The target site poses a mixed chemical problem: small and nonpolar side chains on its helices lie among charged groups and polar loops, so a binder must cover the former without stranding the latter. The target is a DNA-binding helix-turn-helix protein from Megasphaera, possibly one domain of it, and the binder is an antibody Fv.

Target: MPKVNLEFIKKRRKELHITQAEMATALGLSSSSGYNHYENGNRRFTANIMPMMAKILKCSIENLYT

Starting binder: VH: EVQLVESGGGLVQPGGSLRLSCAASGFIEDYLFLSWVRQAPGKGLEWVATITVEVGITYYLDSVKGRFTISRDSSKNTLYLQMNSLRAEDTAVYYCAPLGSTESSYWGQGTLVTVSS VL: DIQMTQSPSSLSASVGDRVTITCKASQNINKNLAWYQQKPGKAPKTLIYLASKLQTGVPSRFSGSGSGTDFTLTISSLQPEDFATYFCLQKEIIPFTFGQGTKVEIK

Predicted starting complex, target first:
């Protein structure tokens, strides 16, 4: 069963110079804390968020999984 | 580098409507979101609305919610602000601002909207 | 909503002076603050993002610092082209909010 690759997501976001607050705004989340819970593994990314993540991070959806 | 050019400002009576445009001359897909920011004459800056580029989520200042609509046309590389039910306090220079990108420091030059009887 | 309070509202300075402008947020915005420069009749220009990171093409005499609620923009040696109005912006929480601006004038 593939898992969300949190290390890739964090690294790619930083490579693109996107802040967690900017990710939150771009994903329709209320604050950087809301996004941080996803990126640190405290909350699972939803199926609706994953396609948006791929677009924002300029990668394939497959890149988001191990 | 993306250049942003606003247009569509003008003089309008209270209760009237205007549609502002912001034409981009580069890849706006490199932006996370684009915004309208306004500045009343001799006053400070006020955020008005934001649209996210990839998903199209919209956000509005409370005082304009229900009256203004932000949108974009990716085929024309253009951001819009439809302004309805205009009030005197909406009088300002309106800027197209790339608040969702660290790669660009340049806003548009602005378009003046005057709401006056 | 988060209120951003800039100090001072205006200041007079000479070329070569060290200039310090502050912004205070009404609640924690982490480091999600940007600084903008606006010259009369011109659009704003980004100087600093993420509180302390210098935007490409901005001279190194500009610097930013702070986290949480208290933020500072410093111009180490004021130049003739630096006479302008400066604004801070928080991007932690919608609605995004600007400080009221600081006008830097020639003495």
């Amino acid at each position: 069963m593939p898992k969300v690759n949190l290390e890739f997501i964090k690294k790619r976001r930083k490579e693109l110079h996107i802040t967690q607050a900017e990710m939150a705004t771009a994903l329709g989340l209320s604050s950087s804390s809301g996004y941080n819970h996803y990126e640190n593994g405290n909350r699972r990314f939803t199926a609706n968020i994953m396609p948006m993540m791929a677009k924002i991070l300029k990668c394939s959806i497959e890149n988001l999984y191990t | 580098e993306v250049q942003l050019v606003e247009s569509g400002g003008g003089l309008v009576q209270p209760g009237g409507s205007l549609r502002l445009s912001c034409a981009a001359s580069g890849f706006i897909e490199d932006y996370l979101f684009l915004s309208w920011v306004r500045q009343a004459p001799g006053k400070g800056l006020e955020w008005v609305a934001t649209i996210t580029v990839e998903v199209g989520i919209t956000y509005y200042l409370d005082s304009v919610k229900g009256r203004f609509t932000i949108s974009r046309d990716s085929s024309k590389n253009t951001l819009y602000l439809q302004m309805n039910s205009l009030r005197a306090e909406d009088t300002a220079v309106y800027y197209c601002a790339p608040l969702g990108s660290t790669e660009s420091s340049y806003w548009g030059q602005g378009t003046l909207v005057t709401v006056s009887s | 909503d988060i209120q951003m309070t800039q100090s001072p509202s205006s200041l007079s300075a000479s070329v070569g002076d060290r200039v310090t402008i502050t912004c205070k947020a009404s609640q924690n915005i982490n480091k999600n603050l940007a600084w903008y420069q606006q010259k009369p009749g011109k659009a704003p220009k980004t100087l600093i993002y993420l509180a302390s990171k210098l935007q490409t093409g901005v001279p190194s005499r500009f610097s930013g610092s702070g986290s949480g609620t208290d933020f500072t923009l410093t111009i180490s040696s004021l130049q003739p082209e630096d006479f302008a109005t400066y604004f801070c912006l928080q991007k932690e929480i919608i609605p995004f909010t600007f400080g009221q601006g600081t006008k830097v004038e020639i003495k």

All structures and binding changes here come from computational prediction, not measurement. H: and L: mark the binder's heavy and light chains, each numbered sequentially, and unprefixed residues belong to the target. Each variant is compared with the parent sequence, the best design so far.

## Variant 1

Problem: What does L:K91L in CDR-L3 do?

Solution: It is predicted to weaken binding. L:K91 forms a salt bridge with E22, which leucine cannot make. The variant has no reliable pose, so the cause is uncertain.

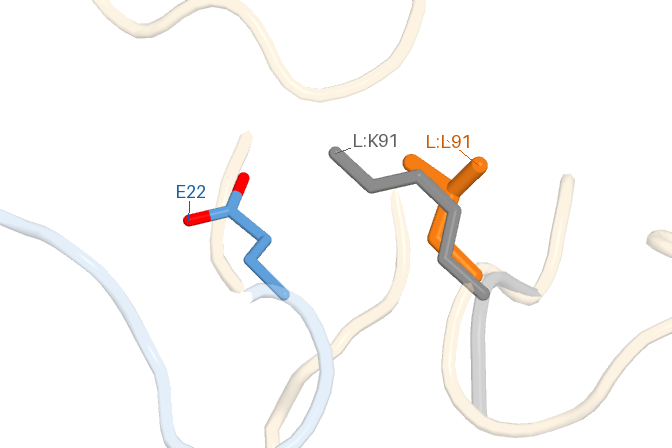
L:K91L near E22, with the old side chain gray, the new one orange and target residues blue. Here and below, any dashes link polar atoms that lie close in one sampled model; only those that persist from model to model count as bonds in the text.

## Variant 2

Problem: How does H:Y59E in CDR-H2 fare?

Solution: Computed binding goes down sharply. The tyrosine rests against T25 and hydrogen-bonds to its backbone. Shorter, charged glutamate probably serves neither role, though its placement is unresolved.

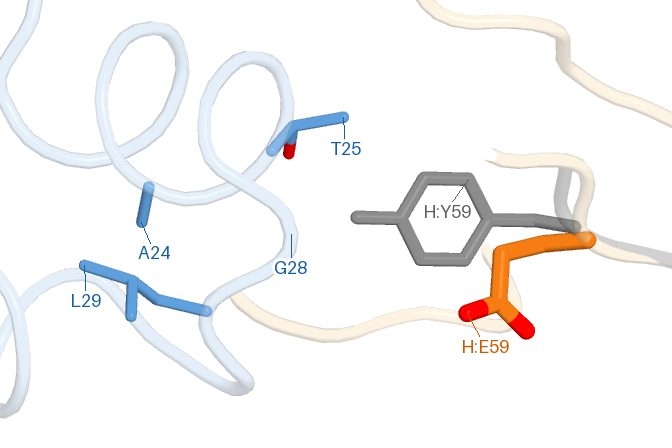
H:Y59E with A24, T25, G28 and L29.

## Variant 3

Problem: What follows from H:L99E in CDR-H3?

Solution: The variant ranks worse. The leucine only grazes E22, and a new negative charge nearby may repel it, but there is no dependable pose to confirm this.

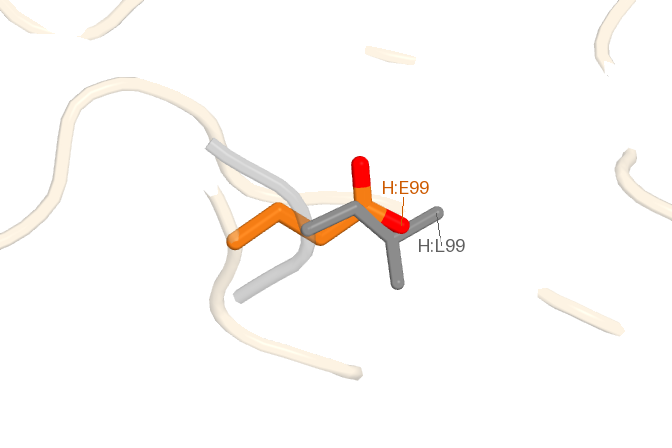
H:L99E, with no target residue close enough to draw.

## Variant 4

Problem: What is the effect of H:F33T + L:I93N + L:F96K?

Solution: The combination is expected to hurt. H:F33 in CDR-H1 lies against E22 and T25, while in CDR-L3, L:I93 brushes S30 and S31 and L:F96 brushes T25. All become polar, and the model cannot settle on a complex. Lost nonpolar surface is a plausible cause, with no single substitution to blame.

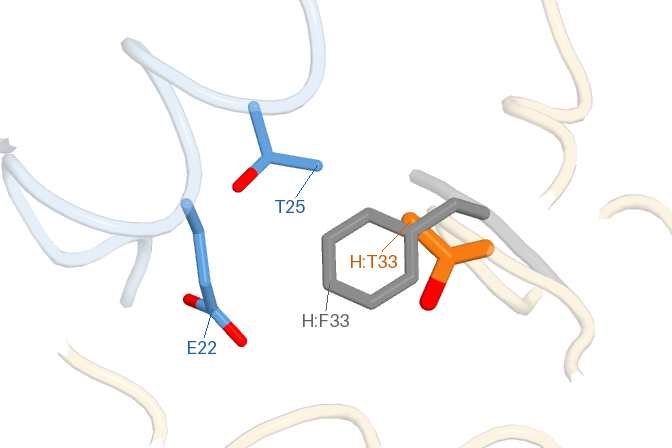
H:F33T with E22 and T25.

## Variant 5

Problem: What does L:F96W in CDR-L3 do?

Solution: The modelled interaction gets much stronger. Where phenylalanine hardly reaches T25, tryptophan sits against it, and H:F33 gains contact with A26. The larger ring probably fills a gap beside the helix. This variant becomes the parent sequence.

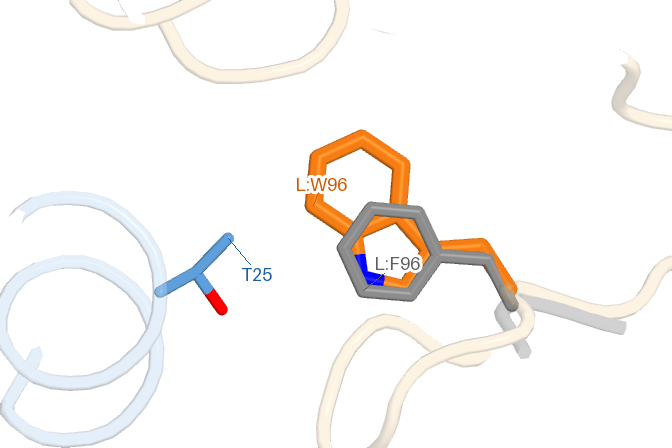
L:F96W with T25.

## Variant 6

Problem: How does H:V55I + H:I57R + L:I94P compare?

Solution: Computed binding goes up. In CDR-H2, H:I55 keeps valine's contacts with M52 and I56. H:R57 retains contact with L27, reaches G28 and adds hydrogen bonds to the A26 and L27 backbone, suiting the carbonyls typically exposed at a helix end. L:P94 presses on T25, which isoleucine only skimmed. The credit cannot be divided, and all three substitutions enter the parent sequence.

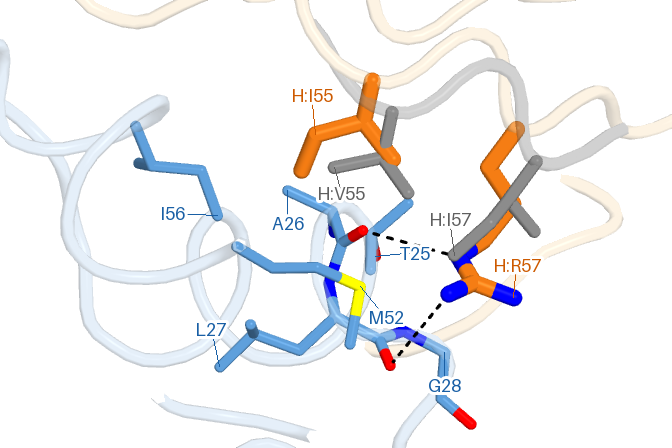
H:I57R + H:V55I with A26, L27, G28, M52 and I56.

## Variant 7

Problem: What happens with H:F33E + H:S101G + L:I93F?

Solution: This ranks far worse, with no trustworthy pose. The ring covering E22, T25 and A26 becomes an acid, H:S101 in CDR-H3 loses the hydroxyl that bonds to E22, and L:I93 beside S30 grows bulkier. Repulsion from E22 may contribute.

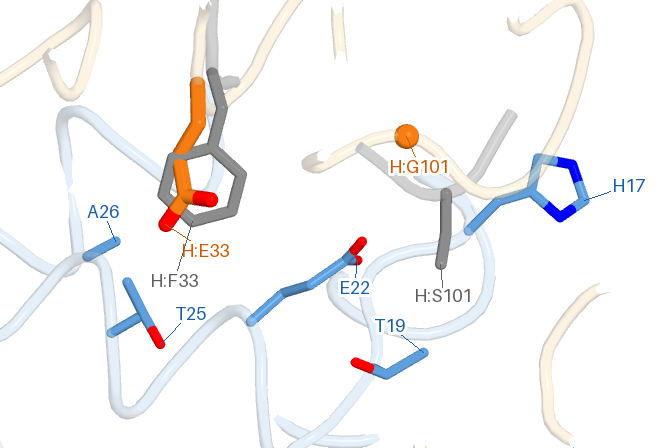
H:F33E + H:S101G laid onto the parent sequence's pose, with E22, T25 and A26.

## Variant 8

Problem: What does H:S101G + L:N32S + L:P94N do?

Solution: It is predicted to weaken binding greatly. H:G101 keeps the backbone hydrogen bond to E22 but lacks the side-chain one. In CDR-L1, L:S32 makes only glancing contact with A21, where asparagine fitted closely. L:N94 trades packing for a hydrogen bond to T25, and H:R57 loses its bond to A26. The losses may add up.

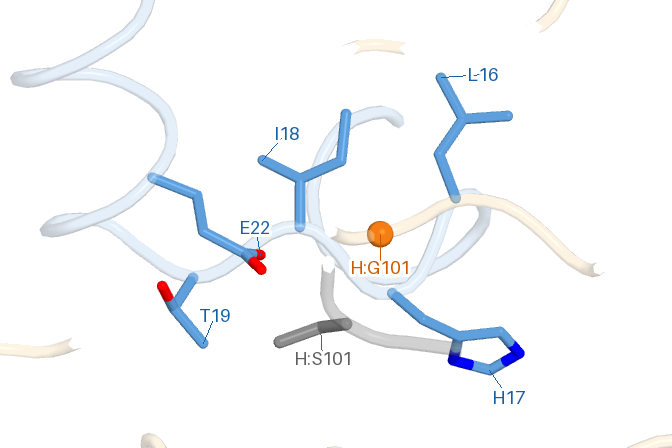
H:S101G with H17, T19 and E22.

## Variant 9

Problem: How does H:T102R in CDR-H3 fare?

Solution: Computed binding is essentially unchanged. Arginine reaches L16 and H17, whereas threonine has no persistent contact here. Touching this edge of the site seems to add little, and the parent sequence stays.

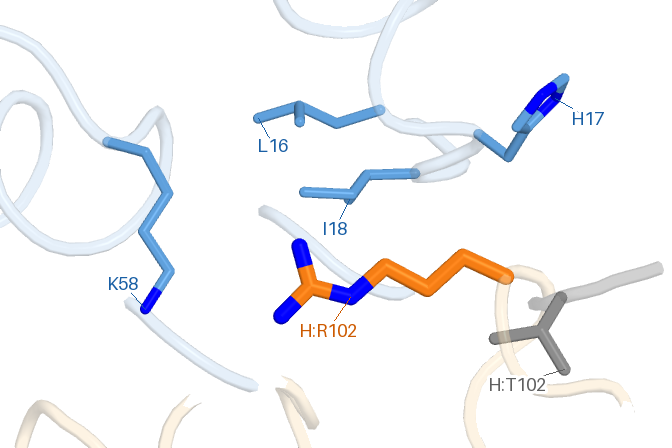
H:T102R with L16, H17, I18 and K58.

## Variant 10

Problem: What follows from H:G100Y in CDR-H3?

Solution: The modelled interaction gets much weaker. Tyrosine leans on E22, which glycine scarcely meets, but H:E29 loses its backbone bond to K58, H:F33 leaves A26 and H:I55 leaves I56. Although other contacts form, the ring may shift the whole fit or strain the loop.

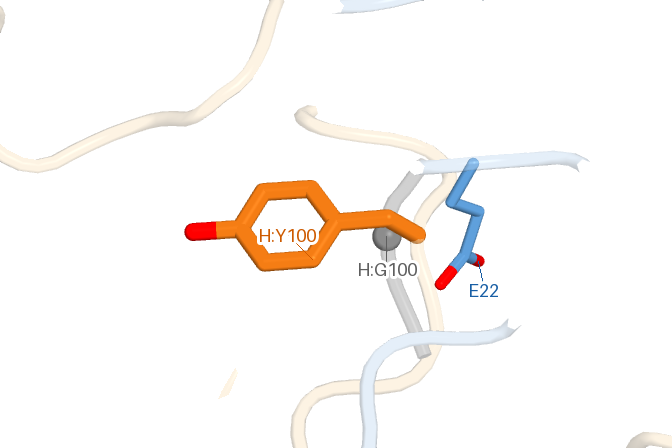
H:G100Y with E22.

## Variant 11

Problem: What is the effect of H:I55Y + L:I93S + L:W96L?

Solution: The set is expected to hurt considerably. H:Y55 keeps M52 but exchanges I56 for K55, L:S93 loosens from S30, and L:L96 no longer holds T25. A new salt bridge from H:D30 to K58 does not compensate. Losing tryptophan is a likely factor, given variant 5, but is not isolated here.

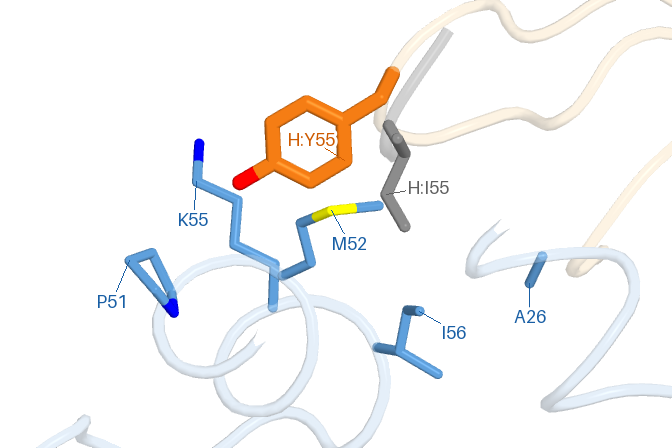
H:I55Y with M52, K55 and I56.

## Variant 12

Problem: What does H:F33H in CDR-H1 do?

Solution: Computed binding falls steeply. Phenylalanine spans E22, T25 and A26, while histidine merely brushes E22. This lone substitution suggests that a ring is not enough, and that phenylalanine's size and nonpolar face matter.

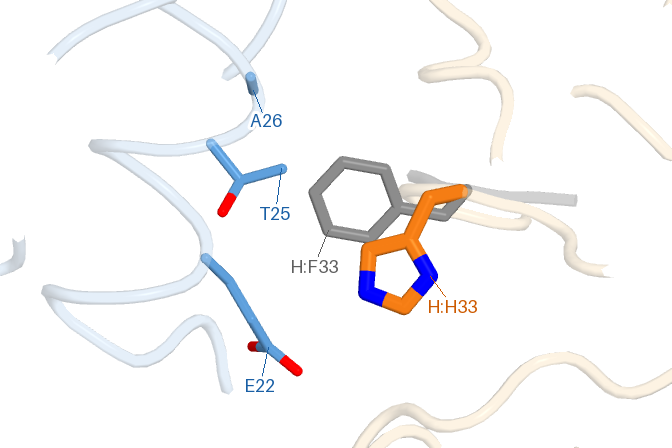
H:F33H with E22, T25 and A26.

## Variant 13

Problem: How does H:F33L + H:L99R + L:L50V compare?

Solution: It ranks much worse. H:R99 gains a salt bridge with E22 and a hydrogen bond to the H17 backbone. However, H:L33 keeps only T25, L:V50 in CDR-L2 draws back from T19, and H:R57 loses its backbone bonds. These losses apparently outweigh the charge pair, whose own value remains unknown.

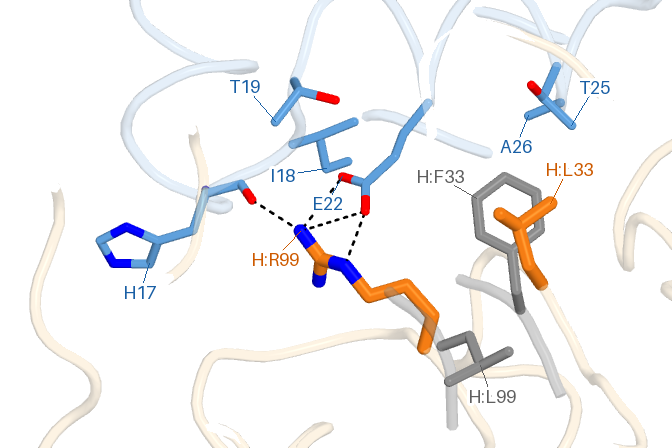
H:F33L + H:L99R with H17, E22, T25 and A26.

## Variant 14

Problem: What happens with H:T52V in CDR-H2?

Solution: It is predicted to strengthen binding. Both residues contact A26, so the contacts alone do not explain the gain. Valine replaces a hydroxyl with a methyl, probably a better neighbour for alanine. The parent sequence now includes H:V52.

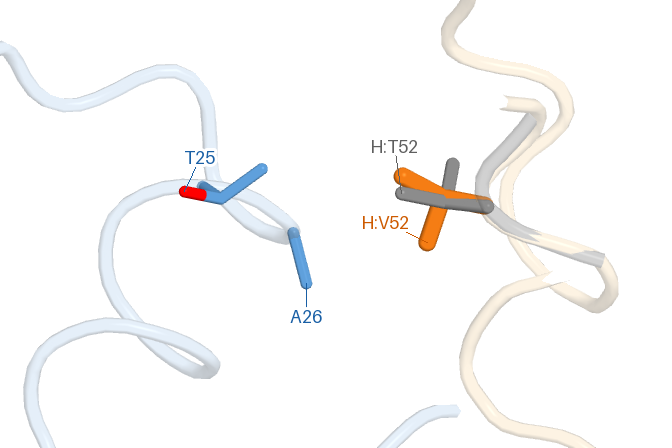
H:T52V with T25 and A26.

## Variant 15

Problem: What does L:K91T in CDR-L3 do?

Solution: The variant ranks about the same and is not carried forward. Threonine gives up the E22 salt bridge and only skims A21 and E22. L:N32 gains a hydrogen bond to T19, while L:N30 loses one to S32. The salt bridge thus looks dispensable, and leucine's result in variant 1 may reflect its shape or nonpolar character.

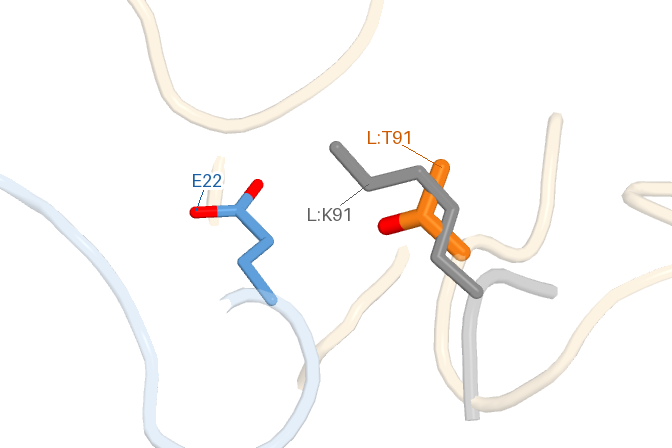
L:K91T with E22.

## Variant 16

Problem: How does H:F33L + L:I93K + L:P94Y fare?

Solution: The modelled interaction weakens markedly. H:L33 keeps only E22, L:K93 has little contact with S30, and L:Y94 loses proline's hold on T25. Uncovering T25 and A26 is a plausible cause, though the effects cannot be separated.

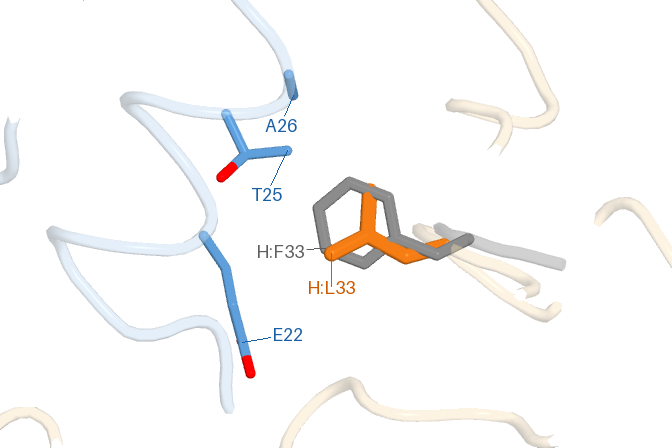
H:F33L with E22, T25 and A26.

## The resulting design

The best design is variant 14, carrying H:T52V + H:V55I + H:I57R + L:I94P + L:F96W. It ranks far better than the start, and its interface is predicted with confidence.

Final binder: VH: EVQLVESGGGLVQPGGSLRLSCAASGFIEDYLFLSWVRQAPGKGLEWVATIVVEIGRTYYLDSVKGRFTISRDSSKNTLYLQMNSLRAEDTAVYYCAPLGSTESSYWGQGTLVTVSS VL: DIQMTQSPSSLSASVGDRVTITCKASQNINKNLAWYQQKPGKAPKTLIYLASKLQTGVPSRFSGSGSGTDFTLTISSLQPEDFATYFCLQKEIPPWTFGQGTKVEIK

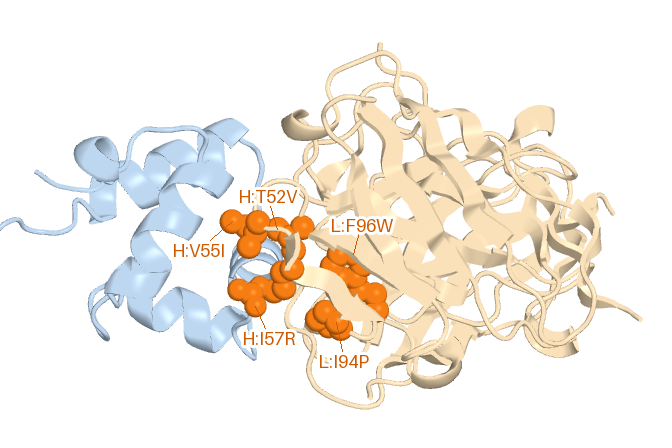
The final complex, with the target pale blue, the binder pale orange and side chains that differ from the start as orange spheres.

## What this target wants

The predictions favor close, largely nonpolar cover of the helix face bearing E22, T25 and A26. Single substitutions support phenylalanine at H:33, tryptophan at L:96, valine at H:52 and tyrosine at H:59. Support for isoleucine at H:55 against M52 and I56, arginine at H:57 against the backbone, and proline at L:94 against T25 comes only from combinations.

Around E22, they favor keeping glycine at H:100 and probably the hydrogen-bonding serine at H:101. L:91 accepts lysine or threonine, and H:102 tolerates arginine without benefit. They disfavor acids at H:59 and H:99, leucine at L:91, bulk at H:100, and smaller or more polar residues at H:33. An added contact is not expected to help if it unsettles this central fit.